The target is a DUF4952 domain-containing protein from Achromobacter.

Target sequence: MNLMSRLGSAVLLPWYLLVLAGTARAEALSPAQSPAQTPAQTPAQTPAQSLADWQAHGRAAGLARPDTPCQDFLQTLGKKPDYVQYLGCEQDDDSYIQPMDARYRVSGADAVAMEAYLGQAFGMPPLTFVCCGWSSGKPFFWKGGPDGVAYEIGMGVETPSYPRDQWHKIPSFDITVGVIRKSP

Starting binder: MEELLKLFRYKGGFGIRRFKKLRKELRKLSPEEVERLVEFFEKRKEENPGFYRYFQFAVFDYRLKHQ

All structures and binding changes described here are computer predictions, with none measured in the lab.

## Trial 1: position 16

The edit p.Ile16Val, in the binder's second helix, raises predicted affinity and becomes the working design. Valine keeps isoleucine's packing against target Glu90, Gln91, Pro99 and Asp101, and its backbone hydrogen bond to Asp101. The binder shifts, bringing Val16 against target Met100 and letting binder Lys20 hydrogen-bond to the target's Gln91 backbone. The shorter side chain probably allows closer seating.

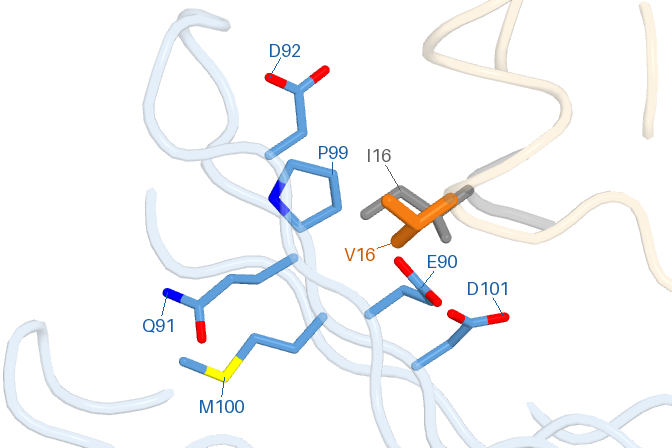
The p.Ile16Val site beside target Glu90, Gln91, Pro99, Met100 and Asp101, with the old side chain gray, the new one orange and target residues blue. Only one of the repeated predictions is pictured each time, with dashes for its possible hydrogen bonds; the text goes by what most predictions agree on, which may be fewer bonds.

## Trial 2: position 10

With p.Tyr10Phe, predicted affinity is essentially unchanged, and tyrosine stays. This loop residue only grazes target Glu158 and Asp174 as tyrosine, whereas phenylalanine rests against Glu158. The hydroxyl seems dispensable here.

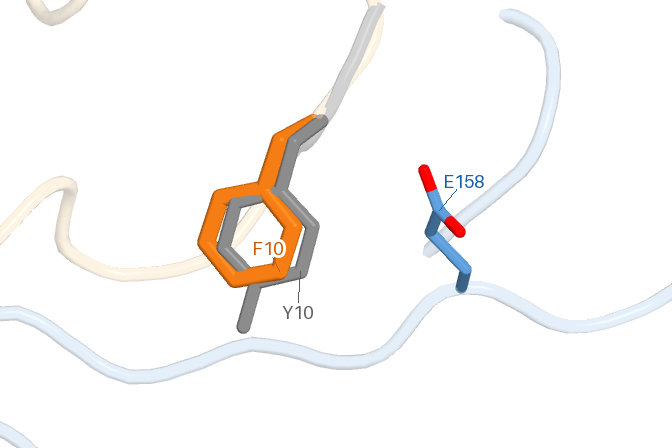
The p.Tyr10Phe site near target Glu158, with the old binder overlaid on the new pose.

## Trial 3: position 13

The loop edit p.Gly13Pro gives a predicted gain and is carried forward. Glycine hardly reaches target Thr176, but proline lies across the target strands at Gly154, Met155, Gly156, Asp174, Ile175 and Thr176. Binder Lys11 also gains packing and a backbone hydrogen bond with target Glu158. Target glycines leave room for a compact ring, and proline may also steady the loop.

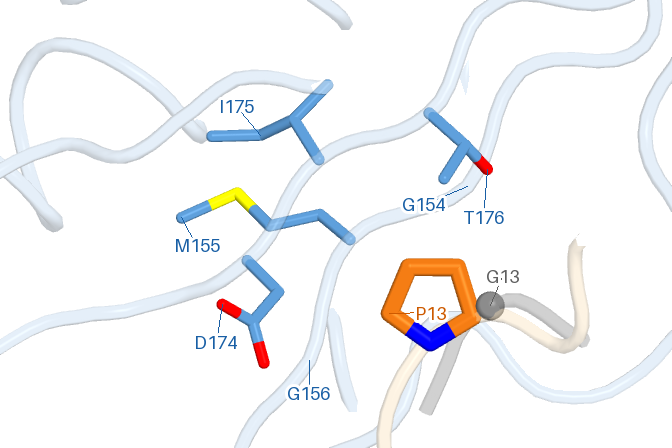
The p.Gly13Pro site against target Gly154 to Gly156 and Asp174 to Thr176.

## Trial 4: position 57

Predicted binding holds level with p.Phe57Tyr, so the working design keeps phenylalanine. Either ring, projecting from the fourth helix, packs against target Ile97 and Pro184, and the added hydroxyl finds no partner.

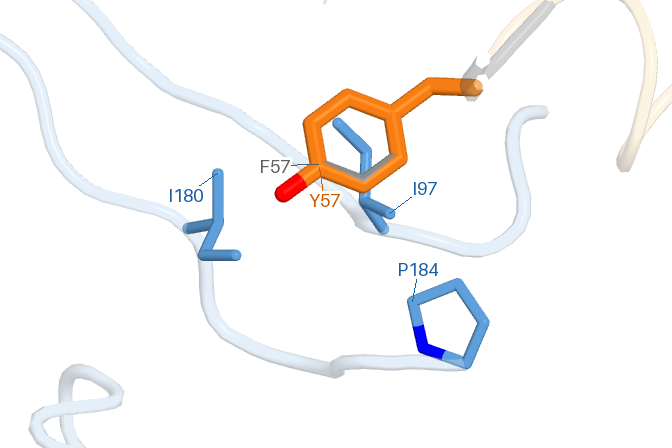
The p.Phe57Tyr site among target Ile97, Ile180 and Pro184, with the old binder overlaid on the new pose.

## Trial 5: position 60

The edit p.Phe60Ser causes a large predicted loss and is dropped. Phenylalanine, in the fourth helix, touches target Tyr96 and Pro184, while serine reaches only Tyr96. The binder shifts: its Phe14 gains contacts, but its Tyr10 and Lys11 lose hydrogen bonds to target Asp174 and Glu158. Removing so much bulk may unsettle the whole pose.

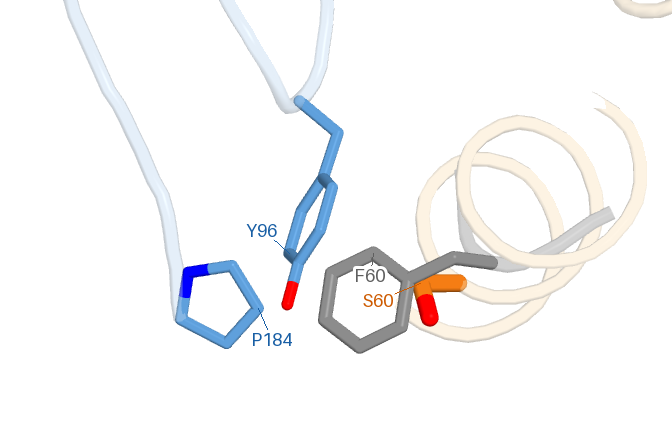
The p.Phe60Ser site beside target Tyr96 and Pro184.

## Trial 6: positions 20 and 53

The variant p.Lys20Arg + p.Arg53Phe is predicted to bind more weakly, and neither edit is kept. Arg20 reproduces lysine's contacts with target Glu90, Gln91 and Asp92. Phe53 still packs on target Pro139 and Phe141 but cannot make arginine's salt bridge to Glu152. Binder Lys11 also loses its backbone bond to target Glu158. The missing salt bridge is a plausible cause, though the edits are not tested separately.

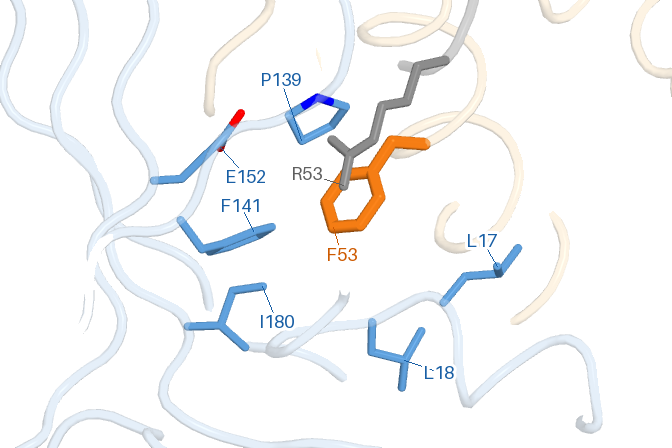
The p.Arg53Phe site near target Pro139, Phe141 and Glu152.

## Trial 7: position 57

Predicted affinity is lower with p.Phe57Arg, which is set aside. Arginine retains the contact with target Ile97 but gives up Pro184. Since tyrosine is tolerated here, this nonpolar patch seems to prefer an aromatic ring to a flexible, charged chain.

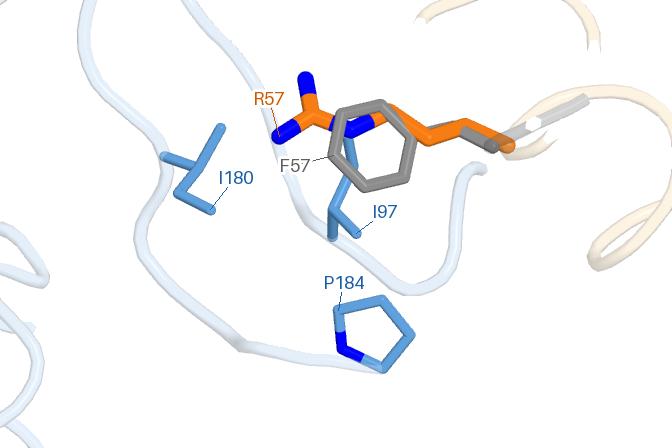
The p.Phe57Arg site with target Ile97, Ile180 and Pro184.

## Trial 8: positions 4 and 27

Together, p.Leu4Ile + p.Arg27Glu make no appreciable predicted difference and are not adopted. These positions, in the first and second helices, have no lasting target contact before or after. Binder Lys11 again loses its backbone bond to target Glu158, so that bond alone appears to count for little.

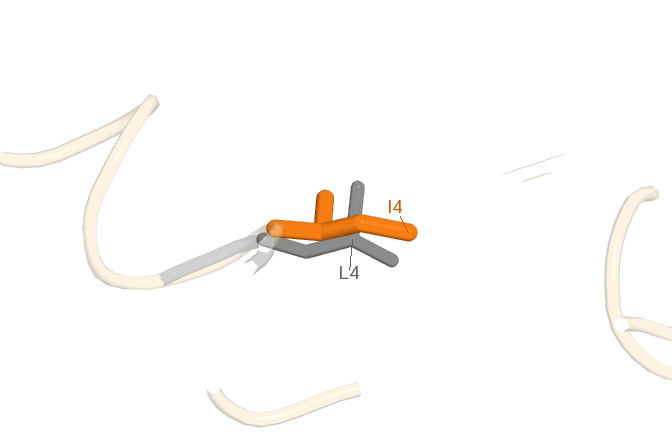
The p.Leu4Ile site, with the old binder overlaid on the new pose and no target residue close enough to show.

## Trial 9: position 61

The edit p.Asp61Gln leaves predicted affinity about where it was, and aspartate remains. From the fourth helix, aspartate touches target Ser95 and hydrogen-bonds to the Tyr96 backbone. The longer glutamine adds a bond to the Asp94 backbone and packing on Tyr96. Why these bring no gain is unclear.

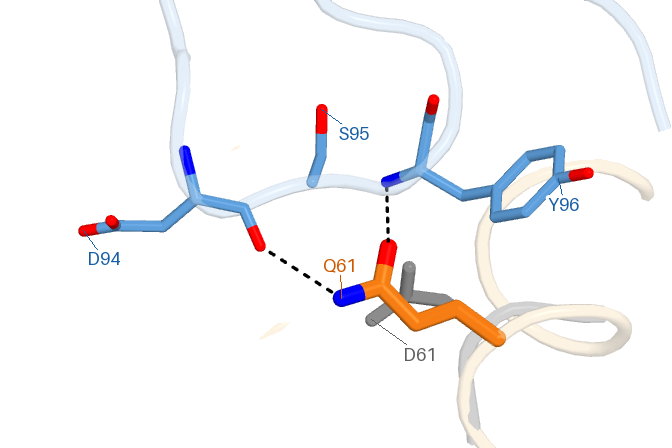
The p.Asp61Gln site along target Asp94, Ser95 and Tyr96, with the old binder overlaid on the new pose.

## Trial 10: position 10

For p.Tyr10Leu the prediction is again neutral, leaving the working design as it is. Tyrosine by now packs on target Glu158 and hydrogen-bonds to Asp174, while leucine merely brushes Glu158. Neither the ring nor its hydroxyl appears essential.

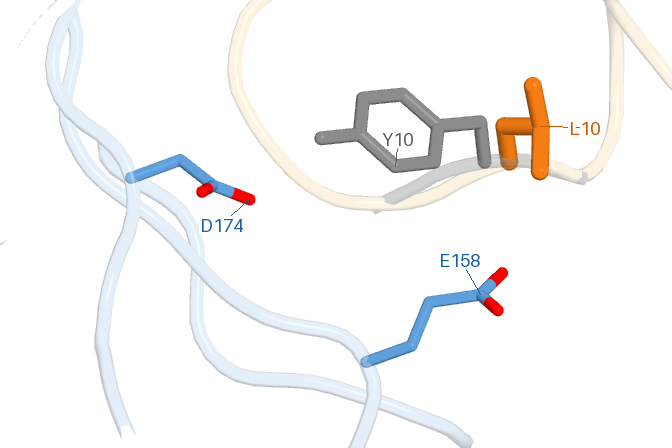
The p.Tyr10Leu site near target Glu158 and Asp174.

## Trial 11: positions 13 and 54

A predicted loss follows p.Pro13Trp + p.Tyr54Arg, and both are discarded. Tryptophan reaches target Glu152 and Ile153 and hydrogen-bonds to Thr176, but abandons proline's contacts with Met155, Gly156, Asp174 and Ile175. Arg54 replaces tyrosine's hydrogen bond and packing at target Glu152 with a salt bridge. Binder Tyr10 and Lys11 lose contacts too. The bulky indole may displace the loop, but either edit could be responsible.

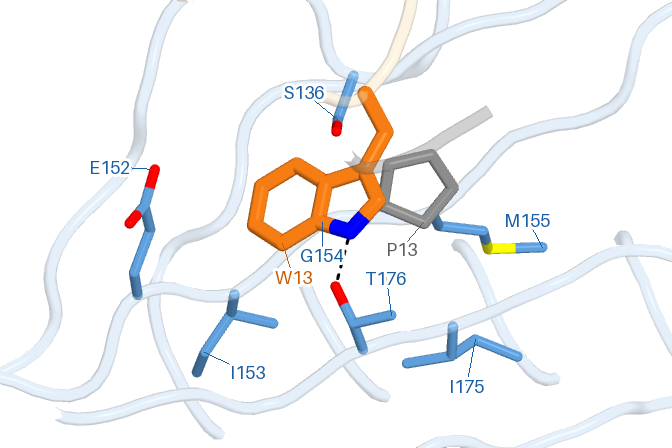
The p.Pro13Trp site near target Glu152 to Met155, Ile175 and Thr176.

## Trial 12: positions 11 and 19

The variant p.Lys11Pro + p.Phe19Leu is predicted to bind more tightly and becomes the working design. In the loop, proline keeps lysine's packing on target Gly133 and Glu158 and trades Val130 for Cys132. Hydrogen bonds to target Cys131 and Glu158 give way to one from its backbone to Ser135. In the second helix, leucine only skims target Asp92, Ser95, Ile97 and Pro99, where phenylalanine packed.

As the pose adjusts, binder Arg9, Arg23 and Arg53 gain packing on target Cys132, Asp94 and Glu152, respectively, while binder Tyr10 leaves Glu158 and Lys20 loses its Glu90 salt bridge. A stiffer loop or a less crowded helix could explain the gain, and the pair does not tell us which.

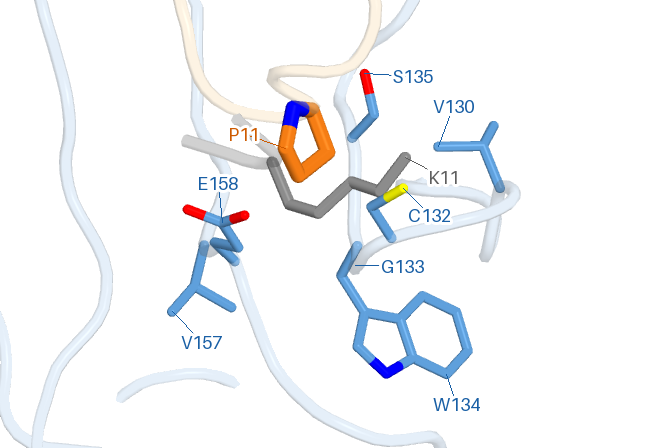
The p.Lys11Pro site beside target Val130, Cys132, Gly133, Ser135 and Glu158.

## Trial 13: position 60

Predicted affinity scarcely moves with p.Phe60His, so phenylalanine stays. Histidine loses target Pro184 but packs on Tyr96 and hydrogen-bonds to it, and binder Asp61 gains packing there too. Serine also lost Pro184, so that contact alone is unlikely to explain its large predicted loss.

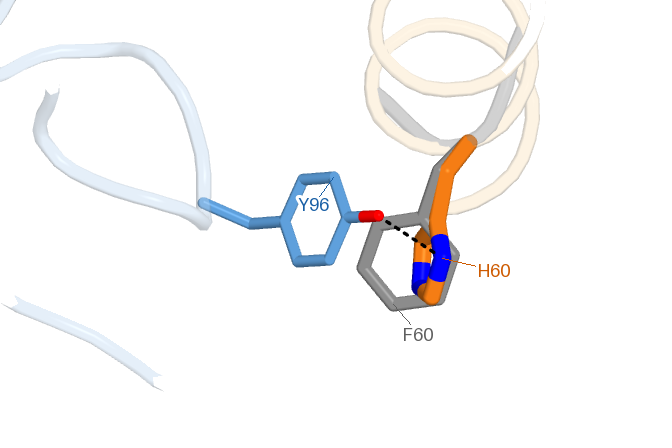
The p.Phe60His site at target Tyr96, with the old binder overlaid on the new pose.

## Trial 14: position 67

The edit p.Gln67Glu is neutral for predicted binding and is not retained. Neither side chain at the binder's C-terminus holds a steady target contact, which probably explains why the added charge matters so little.

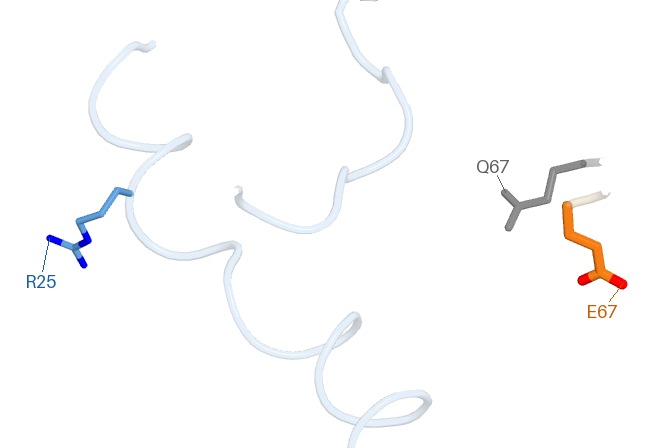
The p.Gln67Glu site, with target Arg25 nearby.

## Trial 15: positions 49 and 50

With p.Pro49Glu + p.Gly50Ser, predicted affinity is much the same, and the working design stands. Early in the fourth helix, glutamate packs on target Lys138 as proline does, without forming a salt bridge. Serine hydrogen-bonds to the backbone of target Gly137, which glycine only grazes. That bond may do little more than replace one to water.

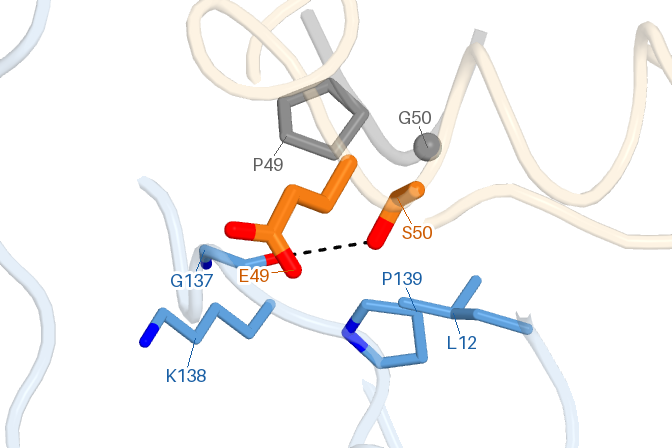
The p.Pro49Glu + p.Gly50Ser sites beside target Gly137, Lys138 and Pro139.

## Trial 16: positions 9 and 60

The pair p.Arg9Tyr + p.Phe60Ile yields neither a predicted gain nor a loss and is left behind. In the first helix, tyrosine touches target Cys131 where arginine touched Cys132. Isoleucine preserves phenylalanine's packing on target Tyr96 and Pro184, and binder Leu64 picks up target Pro39. Taken with serine and histidine, this suggests that position 60 needs bulk more than aromaticity.

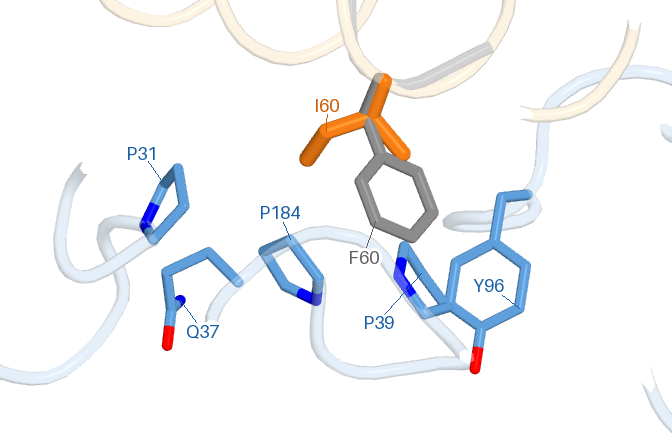
The p.Phe60Ile site near target Pro39, Tyr96 and Pro184, with the old binder overlaid on the new pose.

## Trial 17: position 11

The edit p.Pro11Trp lowers predicted affinity, and proline is kept. Tryptophan loses the packing on target Cys132, Gly133 and Glu158 and the backbone bond to Ser135, which it now just brushes. Binder Arg9 and Tyr10 find new contacts, but binder Pro13 loses target Ile175 and Arg53 loses packing on Glu152. The site appears to suit a compact residue that lets the loop lie close.

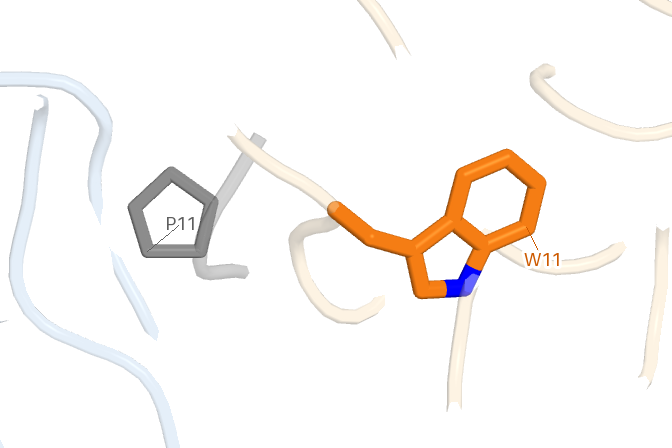
The p.Pro11Trp site, with the old binder overlaid on the new pose and no target residue close enough to show.

## Trial 18: position 20

Predicted binding is little altered by p.Lys20Gln, so lysine remains. Lysine at this stage only packs on target Asp92, and glutamine makes lighter contact still. Binder Arg23 also loses its hydrogen bond to the target's Asp94 backbone. A positive charge at position 20 seems optional in this pose.

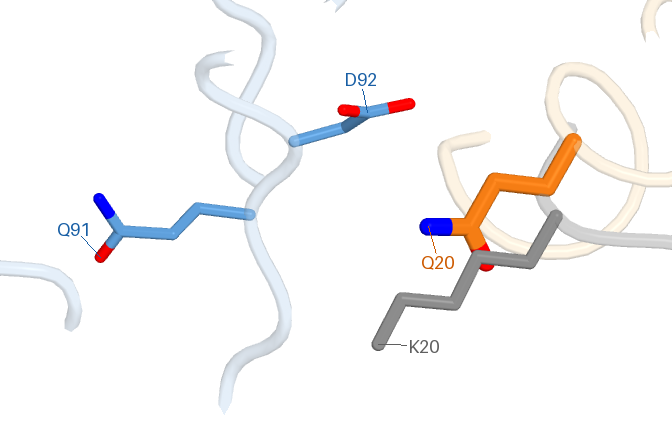
The p.Lys20Gln site beside target Gln91 and Asp92.

## What the predictions favor

The best design comes from trial 12 and carries p.Lys11Pro + p.Gly13Pro + p.Ile16Val + p.Phe19Leu. Its predicted affinity is much higher than the starting binder's, and its interface is modelled with confidence.

Final binder: MEELLKLFRYPGPFGVRRLKKLRKELRKLSPEEVERLVEFFEKRKEENPGFYRYFQFAVFDYRLKHQ

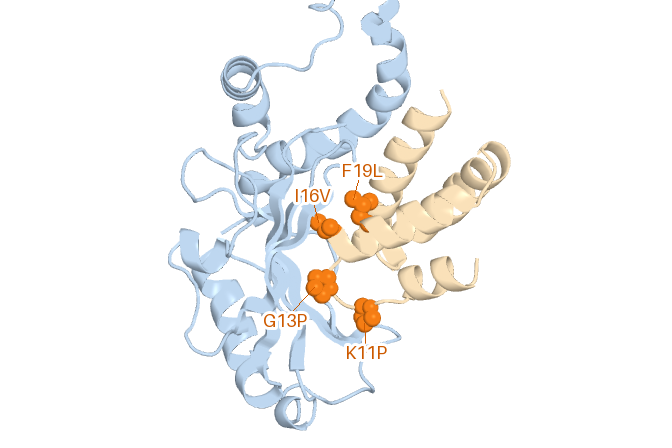
The final complex, with the target pale blue, the binder pale orange and the side chains that differ from the start as orange spheres.

The predictions favor compact side chains where the binder's loop and second helix meet the target's strands: Pro13 over target Gly154 to Gly156, Val16 against Pro99 to Asp101, and Pro11 by Gly133 and Ser135. The benefit of Pro11 over lysine is seen only together with Leu19.

On the fourth helix, they favor an aromatic residue at 57 against target Ile97 and Pro184, and a sizeable one at 60 against target Tyr96. Binder Arg53 and Tyr54 engage target Glu152 and look worth keeping, although each is changed only in a pair. Binder Arg17 and Arg23 form salt bridges to target Glu90 and Asp92, but their importance is untested.

The changes to avoid are tryptophan at 11, arginine at 57, serine at 60 and, less certainly, tryptophan at 13 or removal of the charge at 53. Positions 10, 20 and 61 tolerate some variation, and extra hydrogen bonds at 50 or 61 bring no predicted gain.